Designing an antibody against the TRIM37 MATH domain

How do you grip a surface where exposed aromatic rings lie among acidic and basic side chains? Covering a ring can be favorable, but covering a charge strips away its water, and that cost has to be repaid. This is our problem on the MATH domain of the human E3 ubiquitin-protein ligase TRIM37.

Here is the target: YDSATFVLENFSTLRQRADPVYSPPLQVSGLCWRLKVYPDGNGVVRGYYLSVFLELSAGLPETSKYEYRVEMVHQSCNDPTKNIIREFASDFEVGECWGYNRFFRLDLLANEGYLNPQNDTVILRFQV

And here is our starting antibody Fv: VH: QVQLQQSGPRLVRPSQTLSLTCAISGDSVSSSTVDWSWIRQSPSRGLEWLGRTFYSSGWRNDYAVSVKSRITVNPDTSRNQFTLQLNSVTPEDTALYYCARERIREIAFDIWGQGTLVTVSS VL: QSALTQPASVSGSPGQSITISCTGTSSDVRYSLSLSWYQQHPDKAPKVLLYEVSKRPSGVSSRFSGSKSGNTASLTISGLQAEDQADYHCSSDTVDPYTVFGGGTKLTVL

Here is the predicted structure of the unmutated complex.
Amino acid sequence: YDSATFVLENFSTLRQRADPVYSPPLQVSGLCWRLKVYPDGNGVVRGYYLSVFLELSAGLPETSKYEYRVEMVHQSCNDPTKNIIREFASDFEVGECWGYNRFFRLDLLANEGYLNPQNDTVILRFQV
Amino acid sequence: QVQLQQSGPRLVRPSQTLSLTCAISGDSVSSSTVDWSWIRQSPSRGLEWLGRTFYSSGWRNDYAVSVKSRITVNPDTSRNQFTLQLNSVTPEDTALYYCARERIREIAFDIWGQGTLVTVSS
Amino acid sequence: QSALTQPASVSGSPGQSITISCTGTSSDVRYSLSLSWYQQHPDKAPKVLLYEVSKRPSGVSSRFSGSKSGNTASLTISGLQAEDQADYHCSSDTVDPYTVFGGGTKLTVL
């Protein structure tokens, strides 16, 4: 499996913006993947949920056997068993996004240890 | 075991307010890991999500666009319950009404009330 | 009309496999990983069968499986049994409204 990490720095500032943010790309076997993240929520969930999507931005996908994992890192105790993990299998075409409008509640990020208050950072990982 | 017990009138006249109550046992209405929803079912429209209440730095609500102007969902922490109020009802609001618990992480309705058939007619 | 389209009915014989489809827009199916399935017996409340397209809650038989391709999600029931006779509903988390249900499918076991 190939994976990438997306560190969302200055998370409070990202929430004040209306725009989605994108991870650096991950290239695997001629396909280019990235996360599309709405730090303050997408559409009707604005202000309530973190929204996280995986995007196929380039390449020629072959089959529906692509399996994906999106992970939010629990930062308080560095225990990977506490990470939030979303796994799925799906077909992608170029330009498609798949993910969760309601990935995790924004108001629980700090209290549950996913937002680091010392550096205002949320850490996401994805795996293809 | 978590159980949801519904109560409220089964007959409501047009233009009046439909009011239903969902009492919770085995969980707290203020639990931070779940949301509390109302869903209705009719032969013509099937299952239809109406709205929810949840605690997130205070009490908050989400409402379906189709009923947003007429709906209120309120928690009652002292009685450990939540209510539905649907104003200005018409016969099209005739349905079997359910309350349900939604798991915040799984995003699925895992516990449902028994259902209340509400008829709107003169 | 429902935003998610399911066949009105399907039928099968004991031991067979059947598939129920749930088709919608890109935002309701293709872009959503919060797609779930519910089983509803007559005069009973719905019961969750699958969440996140294919994950089974504790206590749900491995005979129930889920998948998604393009704008269509599918529930497959293998080794069909008499007690599987019920209505089946798909639902999705969408941008607007937050949750949408399919019209439901009546499964008859012959």
């Amino acid at each position: 499996y190939d994976s990438a990490t997306f560190v969302l720095e200055n998370f409070s500032t990202l929430r004040q913006r209306a725009d989605p943010v994108y991870s650096p790309p991950l290239q695997v076997s001629g396909l280019c993947w990235r996360l599309k993240v709405y730090p303050d929520g997408n559409g009707v969930v604005r202000g309530y949920y973190l929204s996280v999507f995986l995007e196929l931005s380039a390449g020629l996908p072959e089959t529906s056997k692509y399996e994906y994992r999106v992970e939010m890192v629990h930062q308080s105790c560095n225990d990977p068993t506490k990470n939030i993990i979303r796994e799925f299998a799906s077909d992608f075409e170029v330009g498609e996004c798949w993910g969760y409008n309601r990935f995790f509640r924004l108001d629980l990020l700090a209290n549950e240890g996913y937002l680091n208050p010392q550096n205002d950072t949320v850490i996401l990982r994805f795996q293809v | 075991q978590v159980q949801l017990q519904q109560s409220g009138p089964r007959l409501v006249r047009p233009s009046q307010t439909l009011s239903l109550t969902c009492a919770i046992s085995g969980d707290s209405v203020s639990s931070s890991t779940v949301d509390w929803s109302w869903i209705r079912q009719s032969p013509s429209r099937g299952l239809e999500w109406l709205g929810r209440t949840f605690y997130s730095s205070g009490w908050r609500n989400d409402y379906a666009v189709s009923v947003k102007s007429r709906i209120t969902v309120n928690p009652d922490t002292s009685r450990n319950q939540f209510t539905l109020q649907l104003n200005s009802v018409t016969p099209e609001d005739t349905a079997l009404y359910y309350c349900a618990r939604e798991r915040i992480r799984e995003i699925a309705f895992d516990i449902w009330g028994q259902g209340t058939l509400v008829t709107v007619s003169s | 009309q429902s935003a998610l389209t399911q066949p009105a009915s399907v039928s099968g014989s004991p031991g067979q496999s059947i598939t129920i489809s749930c088709t919608g827009t890109s935002s309701d199916v293709r872009y959503s990983l919060s797609l779930s399935w519910y089983q509803q017996h007559p005069d009973k409340a719905p019961k969750v069968l699958l969440y996140e397209v294919s994950k089974r809650p504790s206590g749900v038989s491995s005979r129930f499986s889920g998948s998604k391709s393009g704008n269509t999600a599918s529930l497959t029931i293998s080794g069909l049994q008499a007690e599987d006779q019920a209505d089946y509903h798909c639902s999705s988390d969408t941008v607007d409204p937050y949750t949408v249900f399919g019209g439901g499918t009546k499964l008859t076991v012959l």

Numbering runs sequentially along each chain, without an antibody numbering scheme. Every structure and binding effect here is a computed estimate that experiments would have to confirm. Each mutant is built on the best design so far, which we call the baseline.

1. We begin with heavy-chain R60M in CDR-H2. The starting antibody cannot be placed reliably on the target, so we know no partners for this arginine. Relative to the baseline, the predicted interaction is neither stronger nor weaker. Placement remains uncertain, and we keep the arginine.

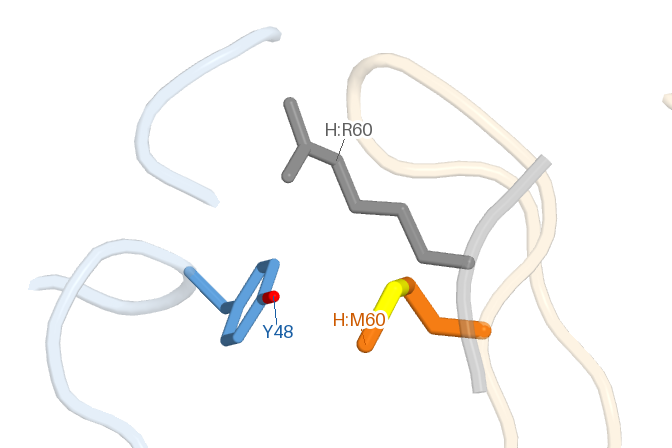
Heavy-chain R60M beside target Y48, with the old side chain gray, the new one orange and target residues blue. These views use one predicted model apiece and draw its polar contacts as dashes; the text follows the consensus of the predictions, so the two can differ.

2. Next come light-chain S32N and L33P in CDR-L1 and Y98F in CDR-L3, again with no dependable prior contacts. Together they greatly strengthen predicted binding. A defined pose emerges: the proline rests against target W98, G99 and Y100, the asparagine grazes target W98, and the phenylalanine meets target V44. Nonpolar packing and a stiffer loop may help, though we cannot divide the credit. All three enter the baseline.

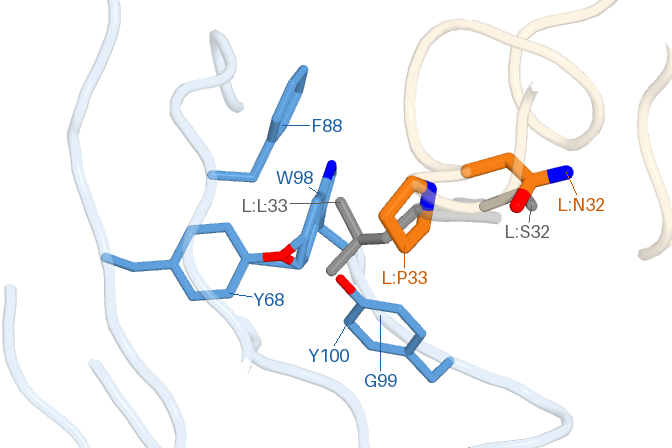
Light-chain L33P and S32N, with target F88, W98, G99 and Y100.

3. Now we pair heavy-chain R60I with light-chain F98V. The arginine lies against target Y48 and hydrogen-bonds to it, while the phenylalanine covers target V44. When we model the pair, the complex is severely destabilized. No reliable pose remains. Perhaps the shorter, branched side chains cannot reach those partners.

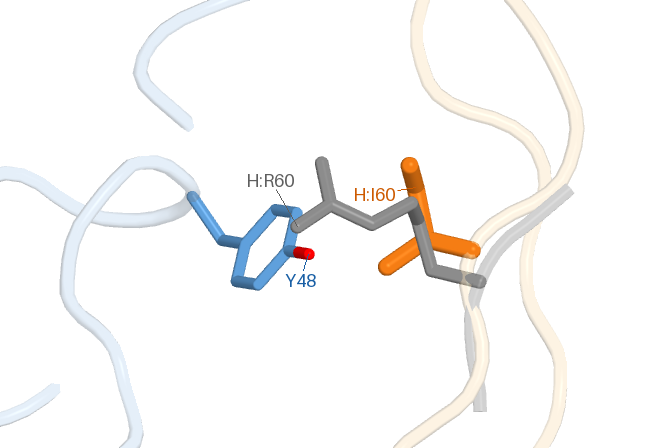
Heavy-chain R60I, with target Y48.

4. Take heavy-chain I107G with light-chain R30G and F98P. The isoleucine touches target R102, the arginine forms salt bridges with target D91 and E93, and the phenylalanine touches target V44. Applied to the baseline, these mutations strongly disfavor computed binding. The antibody again has no trustworthy placement, plausibly because three separate footholds go at once.

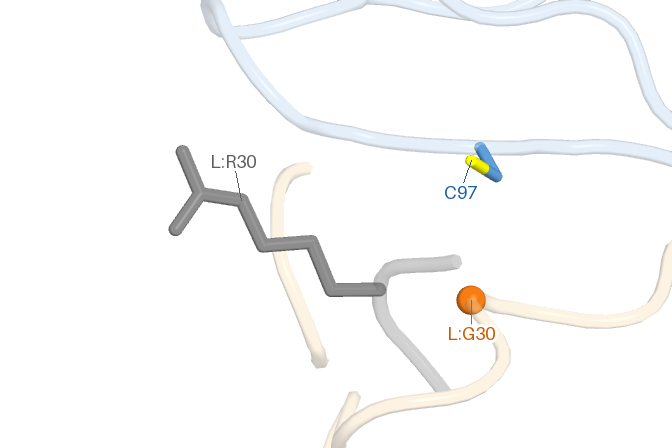
Light-chain R30G near target C97, with the old binder laid onto the new pose.

5. Consider light-chain Y31S and P33M. The tyrosine lies along target E96, C97 and W98, with a backbone hydrogen bond to target G99; the proline covers target W98 through Y100. This mutant is predicted to be a poorer binder. The pose shifts, taking the serine to target F53, Y100 and N101, while the methionine adds target F88. Heavy-chain D35 loses its salt bridge to target R102, so the original pair may help align both chains.

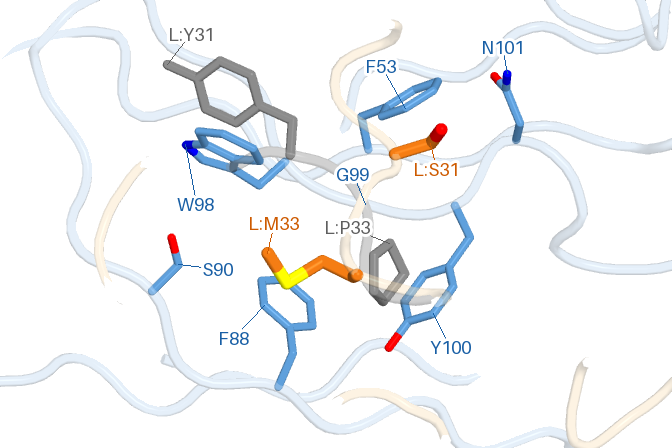
Light-chain Y31S and P33M near target F53, F88, W98 and Y100, with the old binder laid onto the new pose.

6. We turn to heavy-chain S32L, Y55K and S56W. The old residues contact, respectively, target L108, target R105, and target R105 and D107. The modeled interaction becomes much weaker than the baseline's. Tryptophan spreads across target G47, Y48 and R105 through D107, but heavy-chain D35 and F54 lose their contacts with target R105. The added bulk may disrupt a better arrangement.

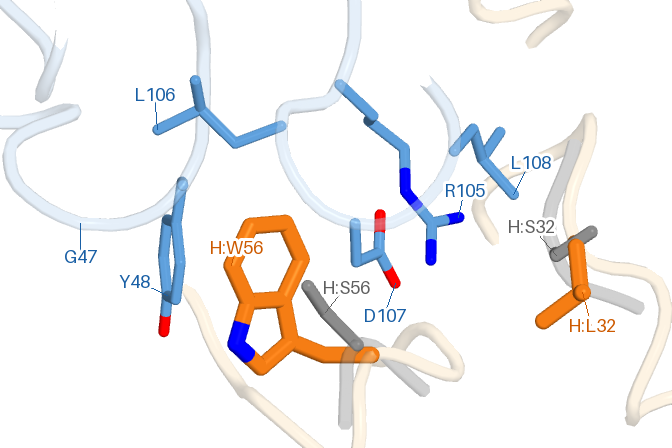
Heavy-chain S56W and S32L, with target Y48, R105, D107 and L108.

7. What about heavy-chain R105Y in CDR-H3? This arginine forms a salt bridge with target E112, and its backbone hydrogen-bonds to target R86. The mutation weakens predicted binding. Tyrosine keeps the backbone bond and leans on target R86, F103 and F104. In this setting, that apparently fails to repay the lost salt bridge and packing lost elsewhere.

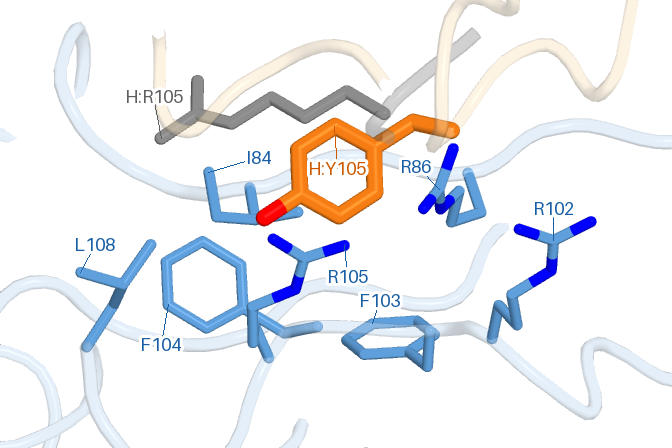
Heavy-chain R105Y, with target R86, F103 and F104.

8. Heavy-chain S32T adds a methyl group to a CDR-H1 serine touching target L108. When we model it, the complex is destabilized. Threonine retains that contact, so there is no clear local explanation, although light-chain P33 loses touch with target W98.

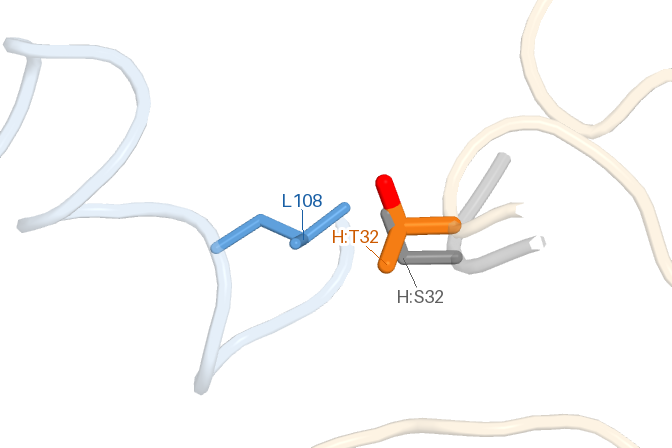
Heavy-chain S32T, with target L108.

9. Here heavy-chain S32V joins light-chain R30V and V53I. The serine meets target L108, the arginine pairs with target D91 and E93, and the CDR-L2 valine touches target F88. The combination disfavors computed binding. Heavy-chain V32 still reaches target L108, but light-chain V30 and I53 only brush target W98 and F88, respectively. Losing two salt bridges is a plausible contributor.

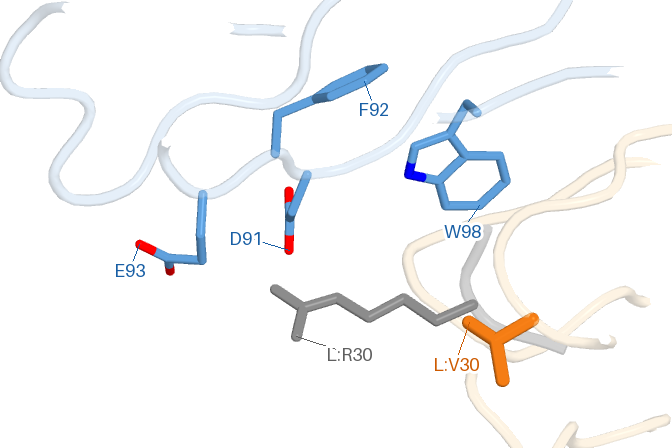
Light-chain R30V, with target D91, E93 and W98.

10. Heavy-chain S32R replaces that same serine beside target L108. This mutant is predicted to be a better binder than the baseline. Arginine preserves the packing and adds a salt bridge to target D107. Its length and charge probably let it serve both neighbors, as threonine cannot. We carry it forward.

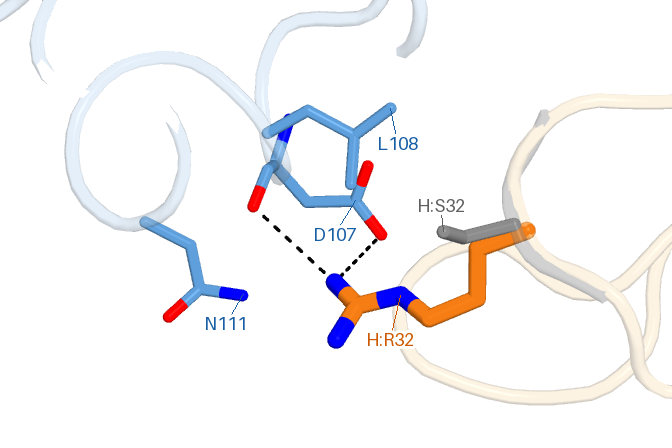
Heavy-chain S32R, with target D107, L108 and N111.

11. Now combine heavy-chain R105Y with light-chain R30G. The first arginine bonds through its backbone to target R86; the second pairs with target D91 and E93. Relative to the baseline, the predicted interaction is much weaker. Tyrosine touches target F104, and both positions keep their backbone bonds, but glycine cannot supply the salt bridges. That again suggests the acidic patch needs a positive partner.

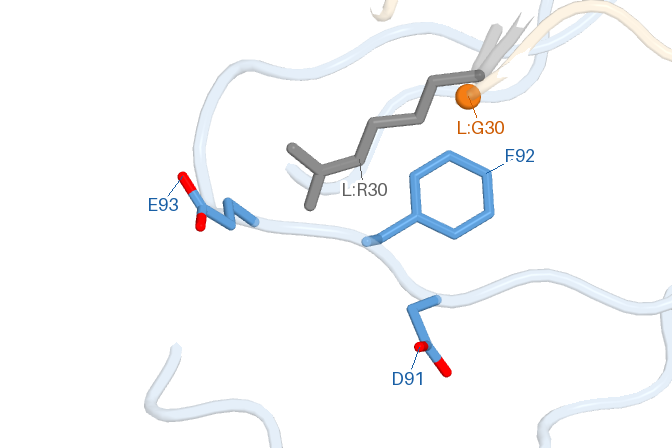
Light-chain R30G, with target D91, F92 and E93.

12. This mutant combines heavy-chain R105Y with light-chain P97Q. The arginine has its backbone bond to target R86, while the CDR-L3 proline has no consistent partner. The pair strengthens predicted binding and joins the baseline. Tyrosine keeps that bond, settles against target I84 and R86, and hydrogen-bonds to the backbone of target I85. Glutamine only skims target V44, but nearby light-chain V95 gains a backbone bond to it. Since tyrosine alone hurts an earlier baseline, the benefit seems to depend on context, perhaps including a more flexible CDR-L3.

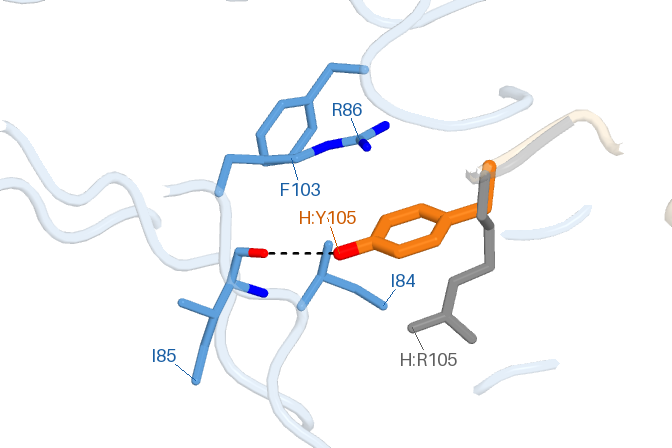
Heavy-chain R105Y, with target I84, I85 and R86.

13. Light-chain D93E lengthens a CDR-L3 acid that touches target R102 and forms a salt bridge with it. The mutation is roughly neutral for modeled binding. Glutamate keeps the bridge and reaches target V44, while heavy-chain D35 loses its own bridge to target R102. Gains and losses seem to cancel, and we retain aspartate.

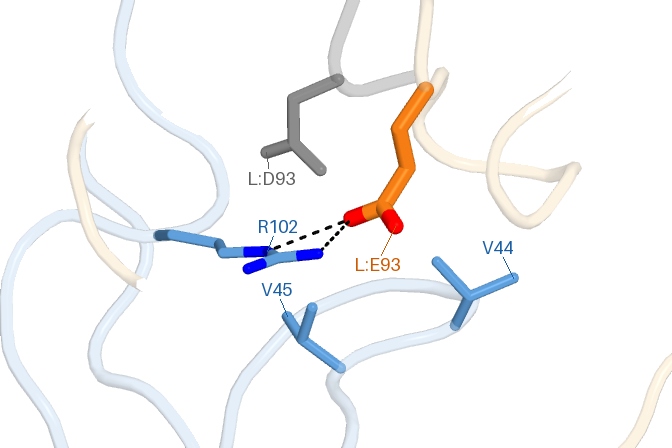
Light-chain D93E, with target V44 and R102.

14. Consider heavy-chain I104Y and I107P with light-chain V95L. The isoleucines contact target R105 and R102, respectively; the valine touches target N101 and shares a backbone bond with target V44. The prediction is a poorer binder. Tyrosine adds contacts with target Y49, R102 and F104, but proline scarcely reaches target R102, and leucine gains target F53 while losing the backbone bond. Those losses may outweigh the extra packing.

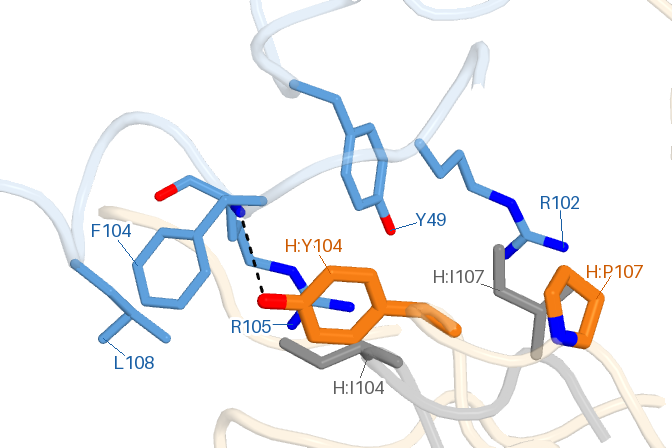
Heavy-chain I104Y and I107P, with target Y49, R102, F104 and R105.

Our best design is therefore mutant 12, predicted to bind far better than the start, in a confidently modeled pose. It carries heavy-chain S32R and R105Y with light-chain S32N, L33P, P97Q and Y98F.

Here is its sequence: VH: QVQLQQSGPRLVRPSQTLSLTCAISGDSVSSRTVDWSWIRQSPSRGLEWLGRTFYSSGWRNDYAVSVKSRITVNPDTSRNQFTLQLNSVTPEDTALYYCARERIYEIAFDIWGQGTLVTVSS VL: QSALTQPASVSGSPGQSITISCTGTSSDVRYNPSLSWYQQHPDKAPKVLLYEVSKRPSGVSSRFSGSKSGNTASLTISGLQAEDQADYHCSSDTVDQFTVFGGGTKLTVL

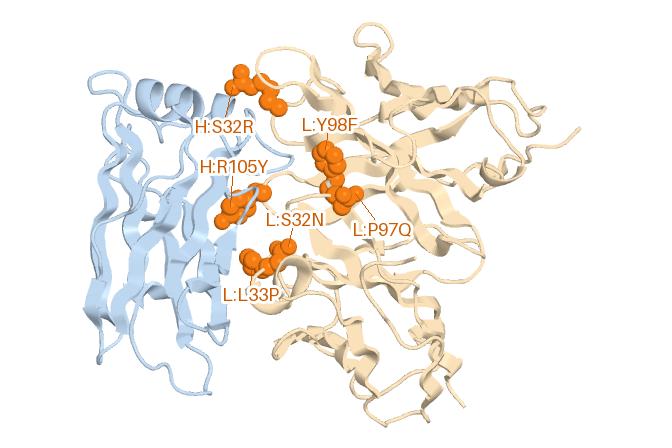
The final complex, with the target pale blue, the binder pale orange and side chains that differ from the start as orange spheres.

So what does this target want? The predictions favor rings on its nonpolar patches: light-chain Y31 and P33 around target W98, light-chain F98 on target V44 and, in a suitable context, heavy-chain Y105 beside target I84 and R86. They also favor matched charges: light-chain R30 facing target D91 and E93, and acids at heavy-chain 35 and 102 and light-chain 93 around target R102. At heavy-chain 32 they prefer a long, positive side chain, although the final model retains only its packing on target L108, without the salt bridge to target D107.

They argue against threonine at heavy-chain 32, and against combinations that shrink light-chain R30, Y31 or F98, shorten heavy-chain I107, or crowd CDR-H2. Above all, be wary of extra packing that costs an existing salt bridge.